User: How does a small helical binder fit a site that mixes greasy methionines and aromatic rings with charged groups and exposed backbone? The target is a bacterial DUF4440 domain-containing protein.

Target: MSNDEQAIRTLIDTWMSASRRGDTAVVLDLMTDDVVFMTPGRPPFGKVAFAAMSAQMQNVQMEGTAEIEELQVAGDWAFVRNHLNITIRPPGEAAPVHYAGYTLTILRKDASGRWRLSRDANLVAPKV

Starting 68-residue minibinder: GKTQFEHMRDLLRTLIKILGDTDEPFVKDVRDDFKKALKALENAPEGDPEALQAYKDAIRVLAQVLGQ

Predicted starting complex, target first:
Amino acid sequence: MSNDEQAIRTLIDTWMSASRRGDTAVVLDLMTDDVVFMTPGRPPFGKVAFAAMSAQMQNVQMEGTAEIEELQVAGDWAFVRNHLNITIRPPGEAAPVHYAGYTLTILRKDASGRWRLSRDANLVAPKV
Amino acid sequence: GKTQFEHMRDLLRTLIKILGDTDEPFVKDVRDDFKKALKALENAPEGDPEALQAYKDAIRVLAQVLGQ
Repeated sequence: MSNDEQAIRTLIDTWMSASRRGDTAVVLDLMTDDVVFMTPGRPPFGKVAFAAMSAQMQNVQMEGTAEIEELQVAGDWAFVRNHLNITIRPPGEAAPVHYAGYTLTILRKDASGRWRLSRDANLVAPKV
Repeated sequence: GKTQFEHMRDLLRTLIKILGDTDEPFVKDVRDDFKKALKALENAPEGDPEALQAYKDAIRVLAQVLGQ
């Protein structure tokens, strides 16, 4: 496993761990300033919208796994195809909701050698 | 006690209130979907599959933002 591949795998683990504990600052530092998130049925959104949603949802618990199914590095660019299993645990007595599906993520390495998420297409959907 | 749809409506009312203070277009769009899901849950009997689906679709954004 290359150093770049290991760094990307660590980034994904860090992202999932920070998301579980609601640590928005850590997650934001794992993306580029010009990041673009794509989701079905909505216009793409960026870092400001992500931050606003994440910061306001601190009382919503998330659990999940990300299984990397494909990872390819080409110089300072990489892509990852993940399979996600996500459980959202709202506050109060509403039952948890389960999601699964794929993401396609583009990552970029900056001049200091640090990888960050740059583009993400998220295809998760409610599980039956 | 409250039913599951009653808890889901309470959650959506809370999320709508939380998101009401922003001019970010994406967040406003999400807030509107929460309102539509709330109306669907209000107009349907407990356990209605279409209302349940609307709820899950509306809160899906949380899986994306919190569970990348």

Advisor: It must cover nonpolar surface while finding partners for the polar groups it buries. Every structure and outcome here is a computed view of the interface, not a laboratory measurement. Each design mutates the incumbent, the best binder so far, and is compared with it.

User: Is binding lower or higher after M8L+D29S?

Advisor: Neither; it is predicted to be essentially the same. In helix 1, L8 rests against target A94, which methionine only grazes. In helix 2, S29 replaces a salt bridge to target R42 with hydrogen bonds, which may compensate. The start remains the incumbent.

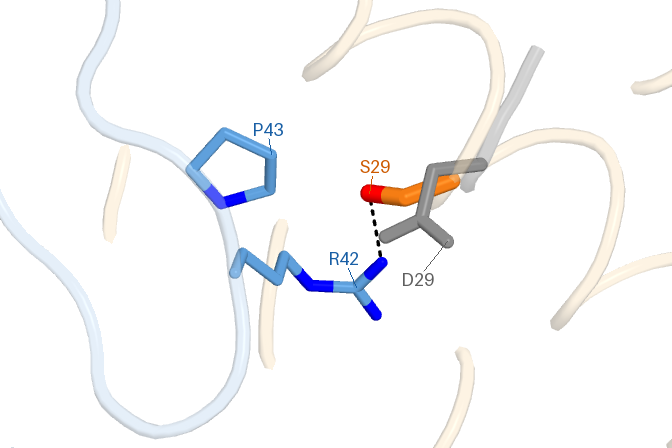
D29S beside target R42 and P43, with the old side chain gray, the new one orange and target residues blue. Each close-up shows one of several predicted models, with close polar atoms joined by dashes; some don't hold up in repeat predictions, and the text doesn't count them.

User: What's the verdict on Q53N?

Advisor: Neutral, with predicted binding unchanged, so it is not kept. Q53 in helix 3 hardly reaches target P126, and the shorter asparagine has no lasting contact, so there seems little to lose.

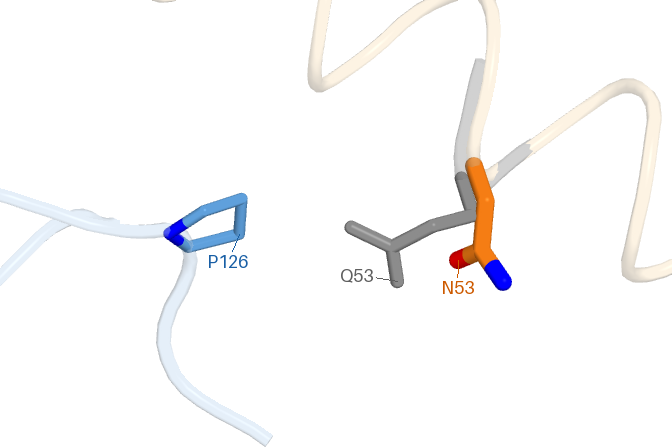
Q53N with target P126.

User: Compare V61D+A63I with the incumbent: which binds more tightly?

Advisor: The incumbent is predicted to. In helix 3, D61 trades a glancing touch on target M53 for a salt bridge to R42, but binder D29 loses its own bridge there. A63 fits against target I86, I88 and Y99, whereas I63 meets Y99 and V124. Competition for the arginine or crowding by isoleucine could be responsible.

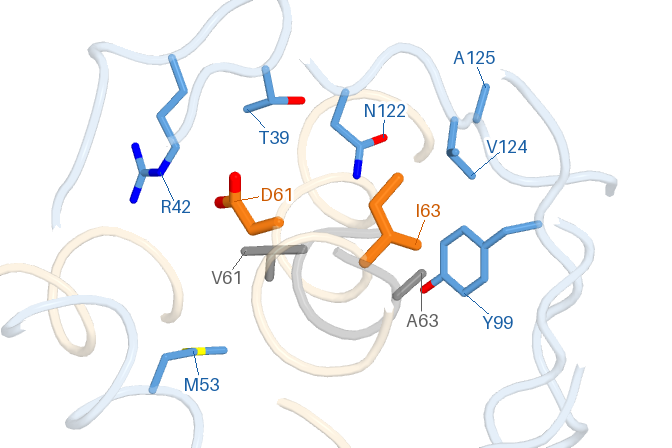
V61D+A63I among target R42, M53, Y99 and V124.

User: Does binding rise or fall with Y55R+K56H?

Advisor: It is predicted to fall sharply. In helix 3, K56 lies against target V97 and P126 and hydrogen-bonds to Y99 through its backbone, while Y55 skims nearby nonpolar residues. Neither replacement holds a contact, the binder shifts, and its Q4 loses hydrogen bonds to the target backbone. The original pair may help seat the helix.

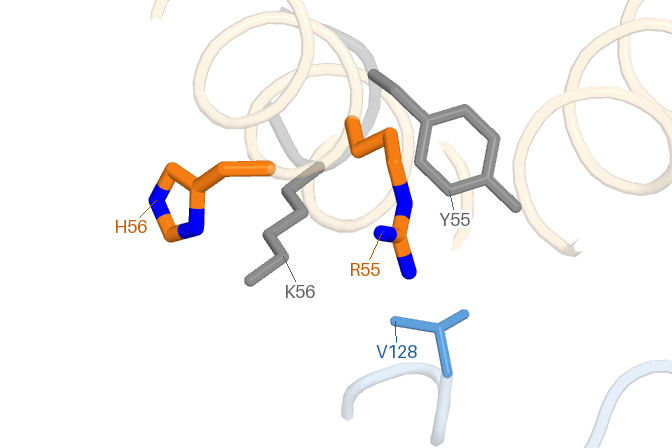
Y55R+K56H near target V128, with the old binder laid onto the new pose.

User: How does V27L+V61P fare?

Advisor: Favorably: predicted binding improves, making this the incumbent. In helix 2, the longer L27 keeps valine's contact with target M53 and adds A49. P61 meets target R42, where valine only brushed M53. Extra nonpolar coverage may help, and proline is accommodated despite its tendency to disrupt helices, but neither mutation is tested alone.

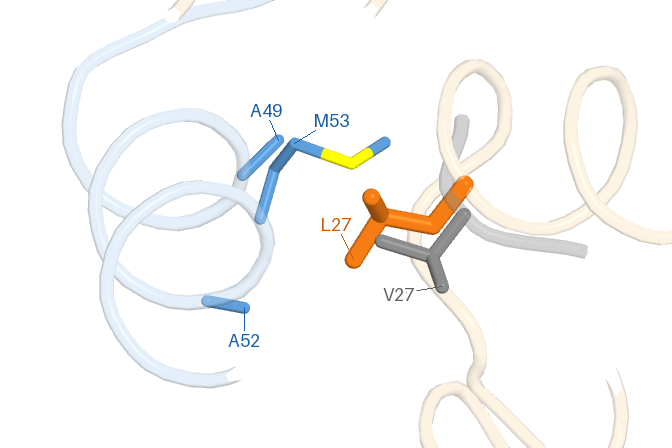
V27L with target A49, A52 and M53.

User: Which binds more tightly, P25E+Y55F+K56Y+G67F or the incumbent?

Advisor: The incumbent, by a wide predicted margin. F55 settles on target V97, Y56 retains lysine's partners, and F67 reaches target M16, G64 and I86 from the tail, where glycine made little contact. However, E25 loses proline's contact with target P43, and binder Q4 loses its bonds to the target backbone. The added rings may disturb the fit elsewhere.

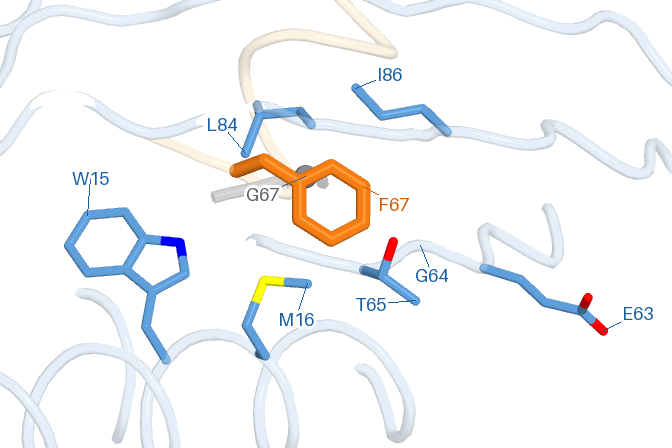
G67F among target W15, M16, G64 and I86.

User: Is binding lower or higher after L66F?

Advisor: Higher in the prediction, and F66 is carried forward. At the end of helix 3, the incumbent's leucine contacts only target M62. Phenylalanine spreads across target M16, S19, R20, M57, M62, E63, G64 and I86, while its backbone hydrogen-bonds to W15 and S19. The broad ring probably fills this methionine-lined pocket more completely.

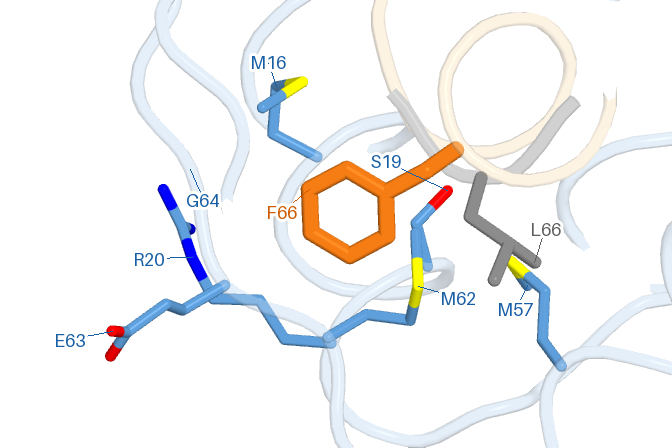
L66F among target M16, S19, R20, M57 and M62.

User: What's the verdict on R60Y+F66L?

Advisor: Unfavorable, with much weaker predicted binding. In helix 3, Y60 lies along target Y99 and V124 through P126 but gives up arginine's hydrogen bonds to T39 and N122. L66 moves toward target M53 and S54, leaving much of the pocket. Undoing the phenylalanine gain probably contributes, and the lost polar bonds may add to it.

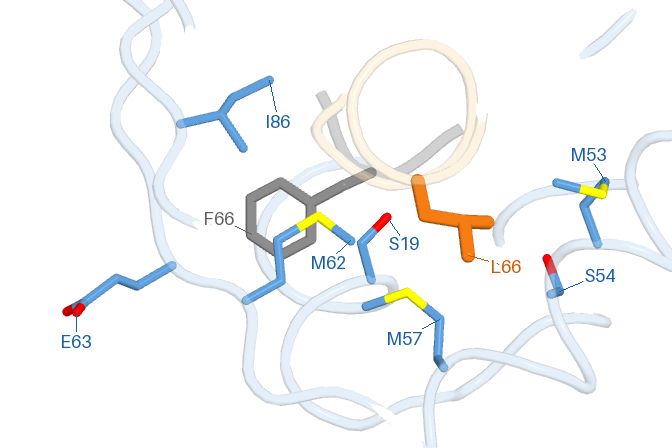
F66L with target S19, M53, S54, M57 and M62.

User: Compare Q4E+M8L+I18G+D29S with the incumbent: which holds the target more tightly?

Advisor: The variant is predicted to, and all four mutations are kept. In helix 1, E4 retains a bond to target A95's backbone but loses that to E93, and L8 finds target P90 where methionine had no stable partner. G18 swaps packing against target Q56 for a backbone hydrogen bond, and S29 again hydrogen-bonds to target R42. M8L+D29S was neutral earlier, hinting at the other two mutations or the changed background.

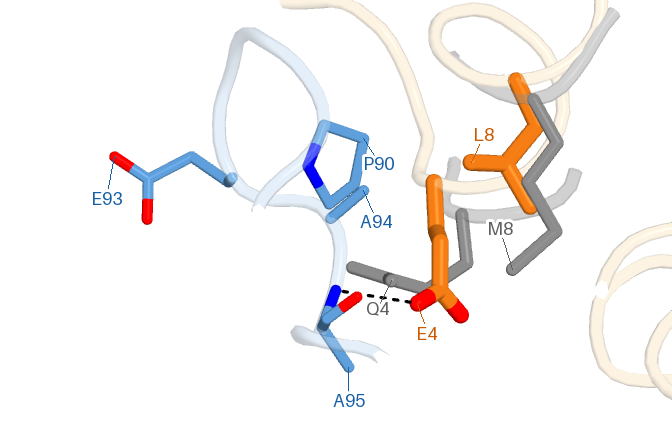
Q4E+M8L with target P90, E93, A94 and A95.

User: Does S29G raise or lower binding?

Advisor: Neither, as modelled, so serine stays. Glycine loses the side-chain hydrogen bond to target R42 but keeps the backbone one, suggesting that the hydroxyl adds little.

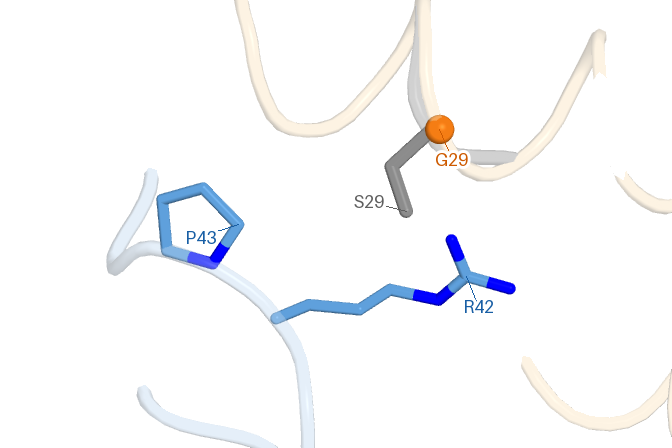
S29G beside target R42 and P43.

User: How does D57E+Q64I come out?

Advisor: Neutral: expected binding is unchanged, as is the incumbent. Either acid at binder position 57 only skirts target R42 and P126. Further along helix 3, I64 still touches target N122 but loses glutamine's hydrogen bonds there. Binder R60 gains bonds to target T39 and V124, possibly offsetting that.

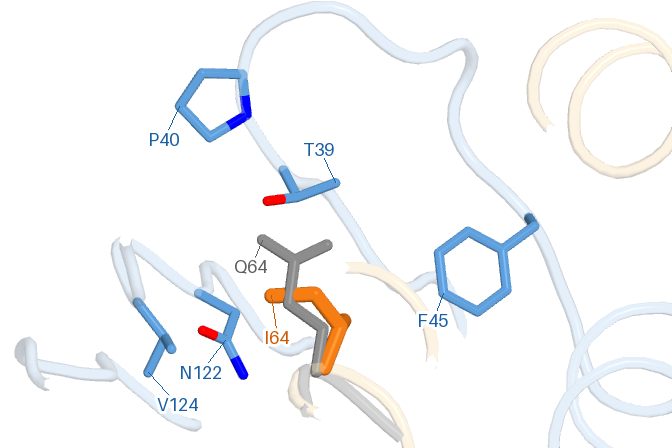
Q64I among target T39, F45 and N122.

User: Which binds more tightly, Y55F+K56H+A63M+Q68N or the incumbent?

Advisor: The prediction favors the incumbent. F55 moves from target V97 to P90, H56 loses target P126, and the larger M63 adds target V124. In the tail, N68 lacks glutamine's hydrogen bonds to target T105 and D120, perhaps because it is one carbon shorter. The loss cannot be pinned on one mutation.

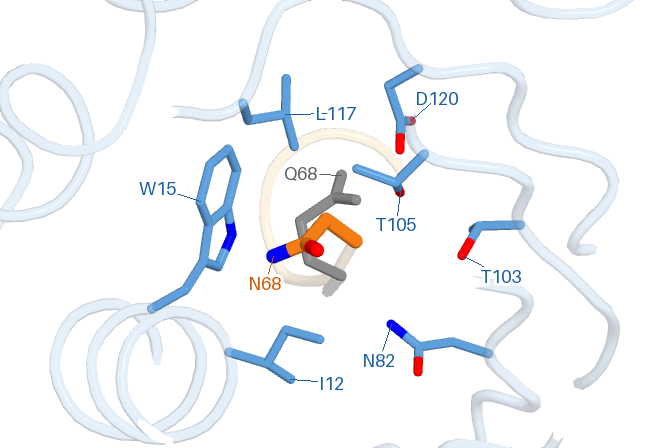
Q68N among target W15, N82, T105, L117 and D120.

User: Is binding lower or higher after E4I+T14I+L19S+A58N?

Advisor: Lower, as computed. I4 loses the hydrogen bond to target A95's backbone, and the small S19 nearly lets go of target Q56. I14 gains packing on target N59, while N58, like alanine, scarcely reaches target R42. The losses along helix 1 may outweigh its new contact.

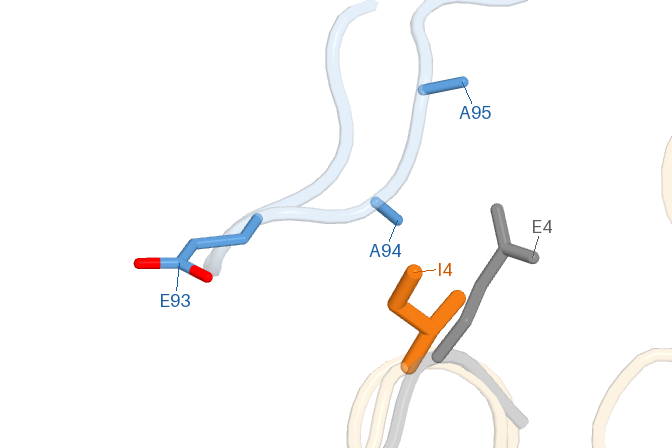
E4I beside target E93, A94 and A95.

User: What's the verdict on F66L+Q68A?

Advisor: Unfavorable, with weaker predicted binding. L66 keeps its backbone hydrogen bonds but loses target M16, M57, E63 and G64. A68 still touches target W15 but gives up L117 and the bonds to T105 and D120. Both smaller side chains plausibly leave the site underfilled.

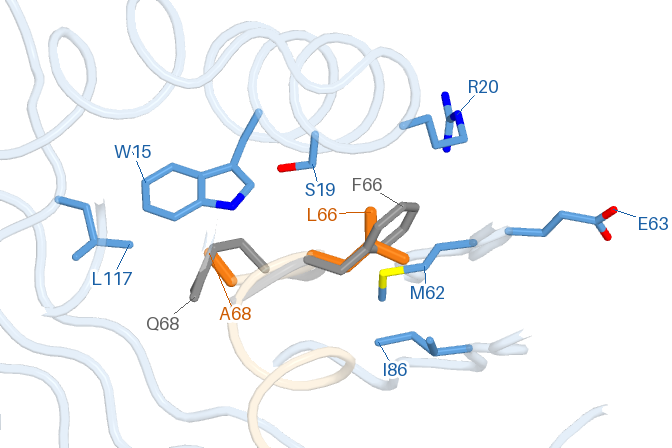
F66L+Q68A with target W15, S19, M62, I86 and L117.

User: Compare H7W+F26W+V65L+F66Y with the incumbent: which binds more tightly?

Advisor: Neither; they look equivalent in the prediction, and the incumbent stays. W7 extends histidine's contact with target G92 to P91 and E93, and L65 exchanges target M57 for F45. W26 and Y66 preserve the phenylalanines' packing while adding hydrogen bonds to target T39 and G64's backbone, respectively. Those bonds may merely repay the cost of shedding water.

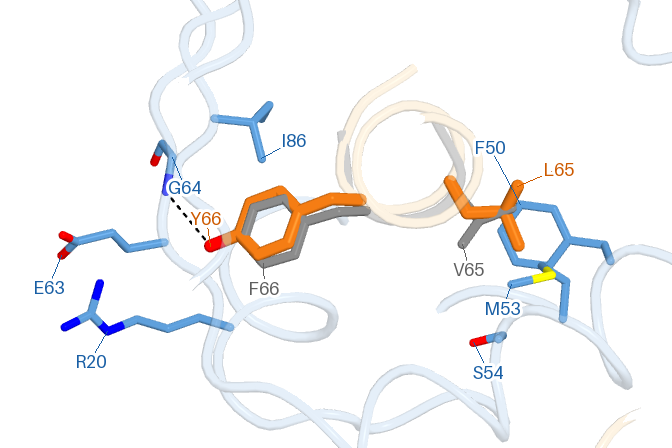
V65L+F66Y among target F50, M53, G64 and I86.

User: Does binding rise or fall with Q53I+V65L?

Advisor: It is expected to stay level, so neither mutation is kept. I53 loses a marginal touch on target P126. L65 shares valine's contacts with target F50, M53 and S54 and again trades M57 for F45, apparently an even nonpolar exchange.

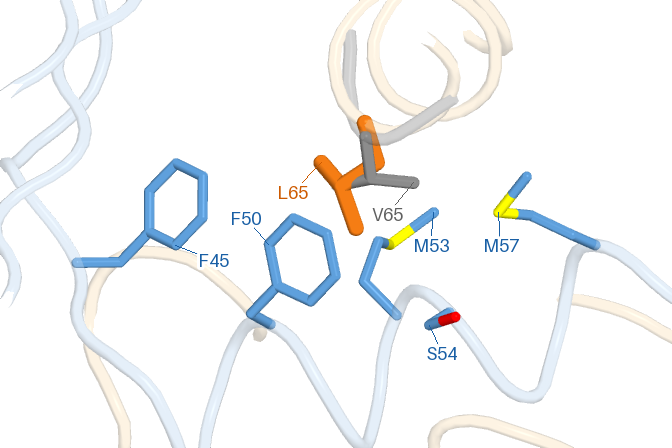
V65L among target F45, F50, M53, S54 and M57.

User: How does E4W+D33E+R60I+V65Y fare?

Advisor: Unfavorably: modelled binding weakens. W4 and I60 lose hydrogen bonds to the target backbone at A95 and P40, respectively, while E33 preserves the salt bridge to target R42. Y65 adds target F45 and bonds to the backbone of A49 and F50. With gains alongside losses, the contacts do not settle the cause.

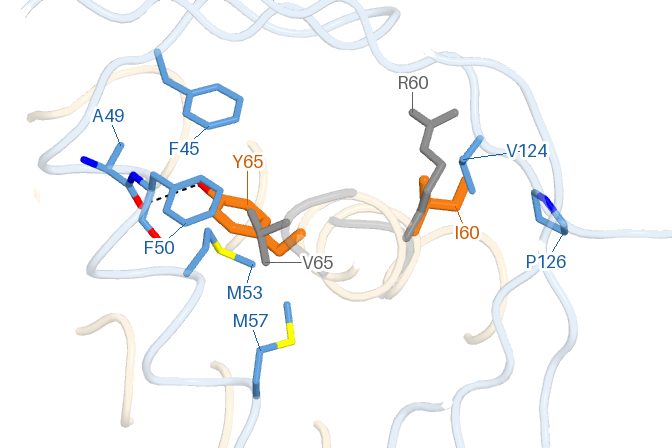
R60I+V65Y with target F45, A49, F50, M53 and P126.

User: Which design is best overall?

Advisor: The one carrying Q4E+M8L+I18G+V27L+D29S+V61P+L66F, which has a confidently modelled interface and is predicted to bind far better than the start.

Its sequence: GKTEFEHLRDLLRTLIKGLGDTDEPFLKSVRDDFKKALKALENAPEGDPEALQAYKDAIRPLAQVFGQ

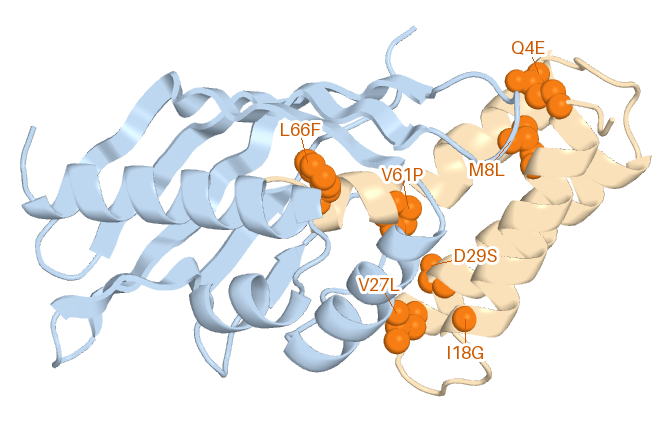
The final complex, with the target pale blue, the binder pale orange and side chains that differ from the start as orange spheres.

User: What does this target want from a binder?

Advisor: The predictions favor an interface centered on helix 3, with an aromatic ring at binder position 66 in the pocket around target M16, M57 and M62. Phenylalanine there is the only gain traced to a single mutation, and tyrosine appears tolerated. Nearby, binder L62 and valine or leucine at 65 supply nonpolar packing.

On helix 2, the favored design covers target F45, A49 and M53 with aromatic F26 and aliphatic L27 and V30. It meets target R42 with an acid at binder position 33 and the backbone at 29. Helix 1 contributes leucines at 8 and 11 against target P90, and a hydrogen-bonding side chain at 4.

The predictions also favor keeping binder K56, R60, a small A63 and the long amide of Q68. Every design replacing one of these fares worse, though always alongside other mutations. They argue against shrinking position 66, making position 4 hydrophobic, or adding bulk simply to gain contacts.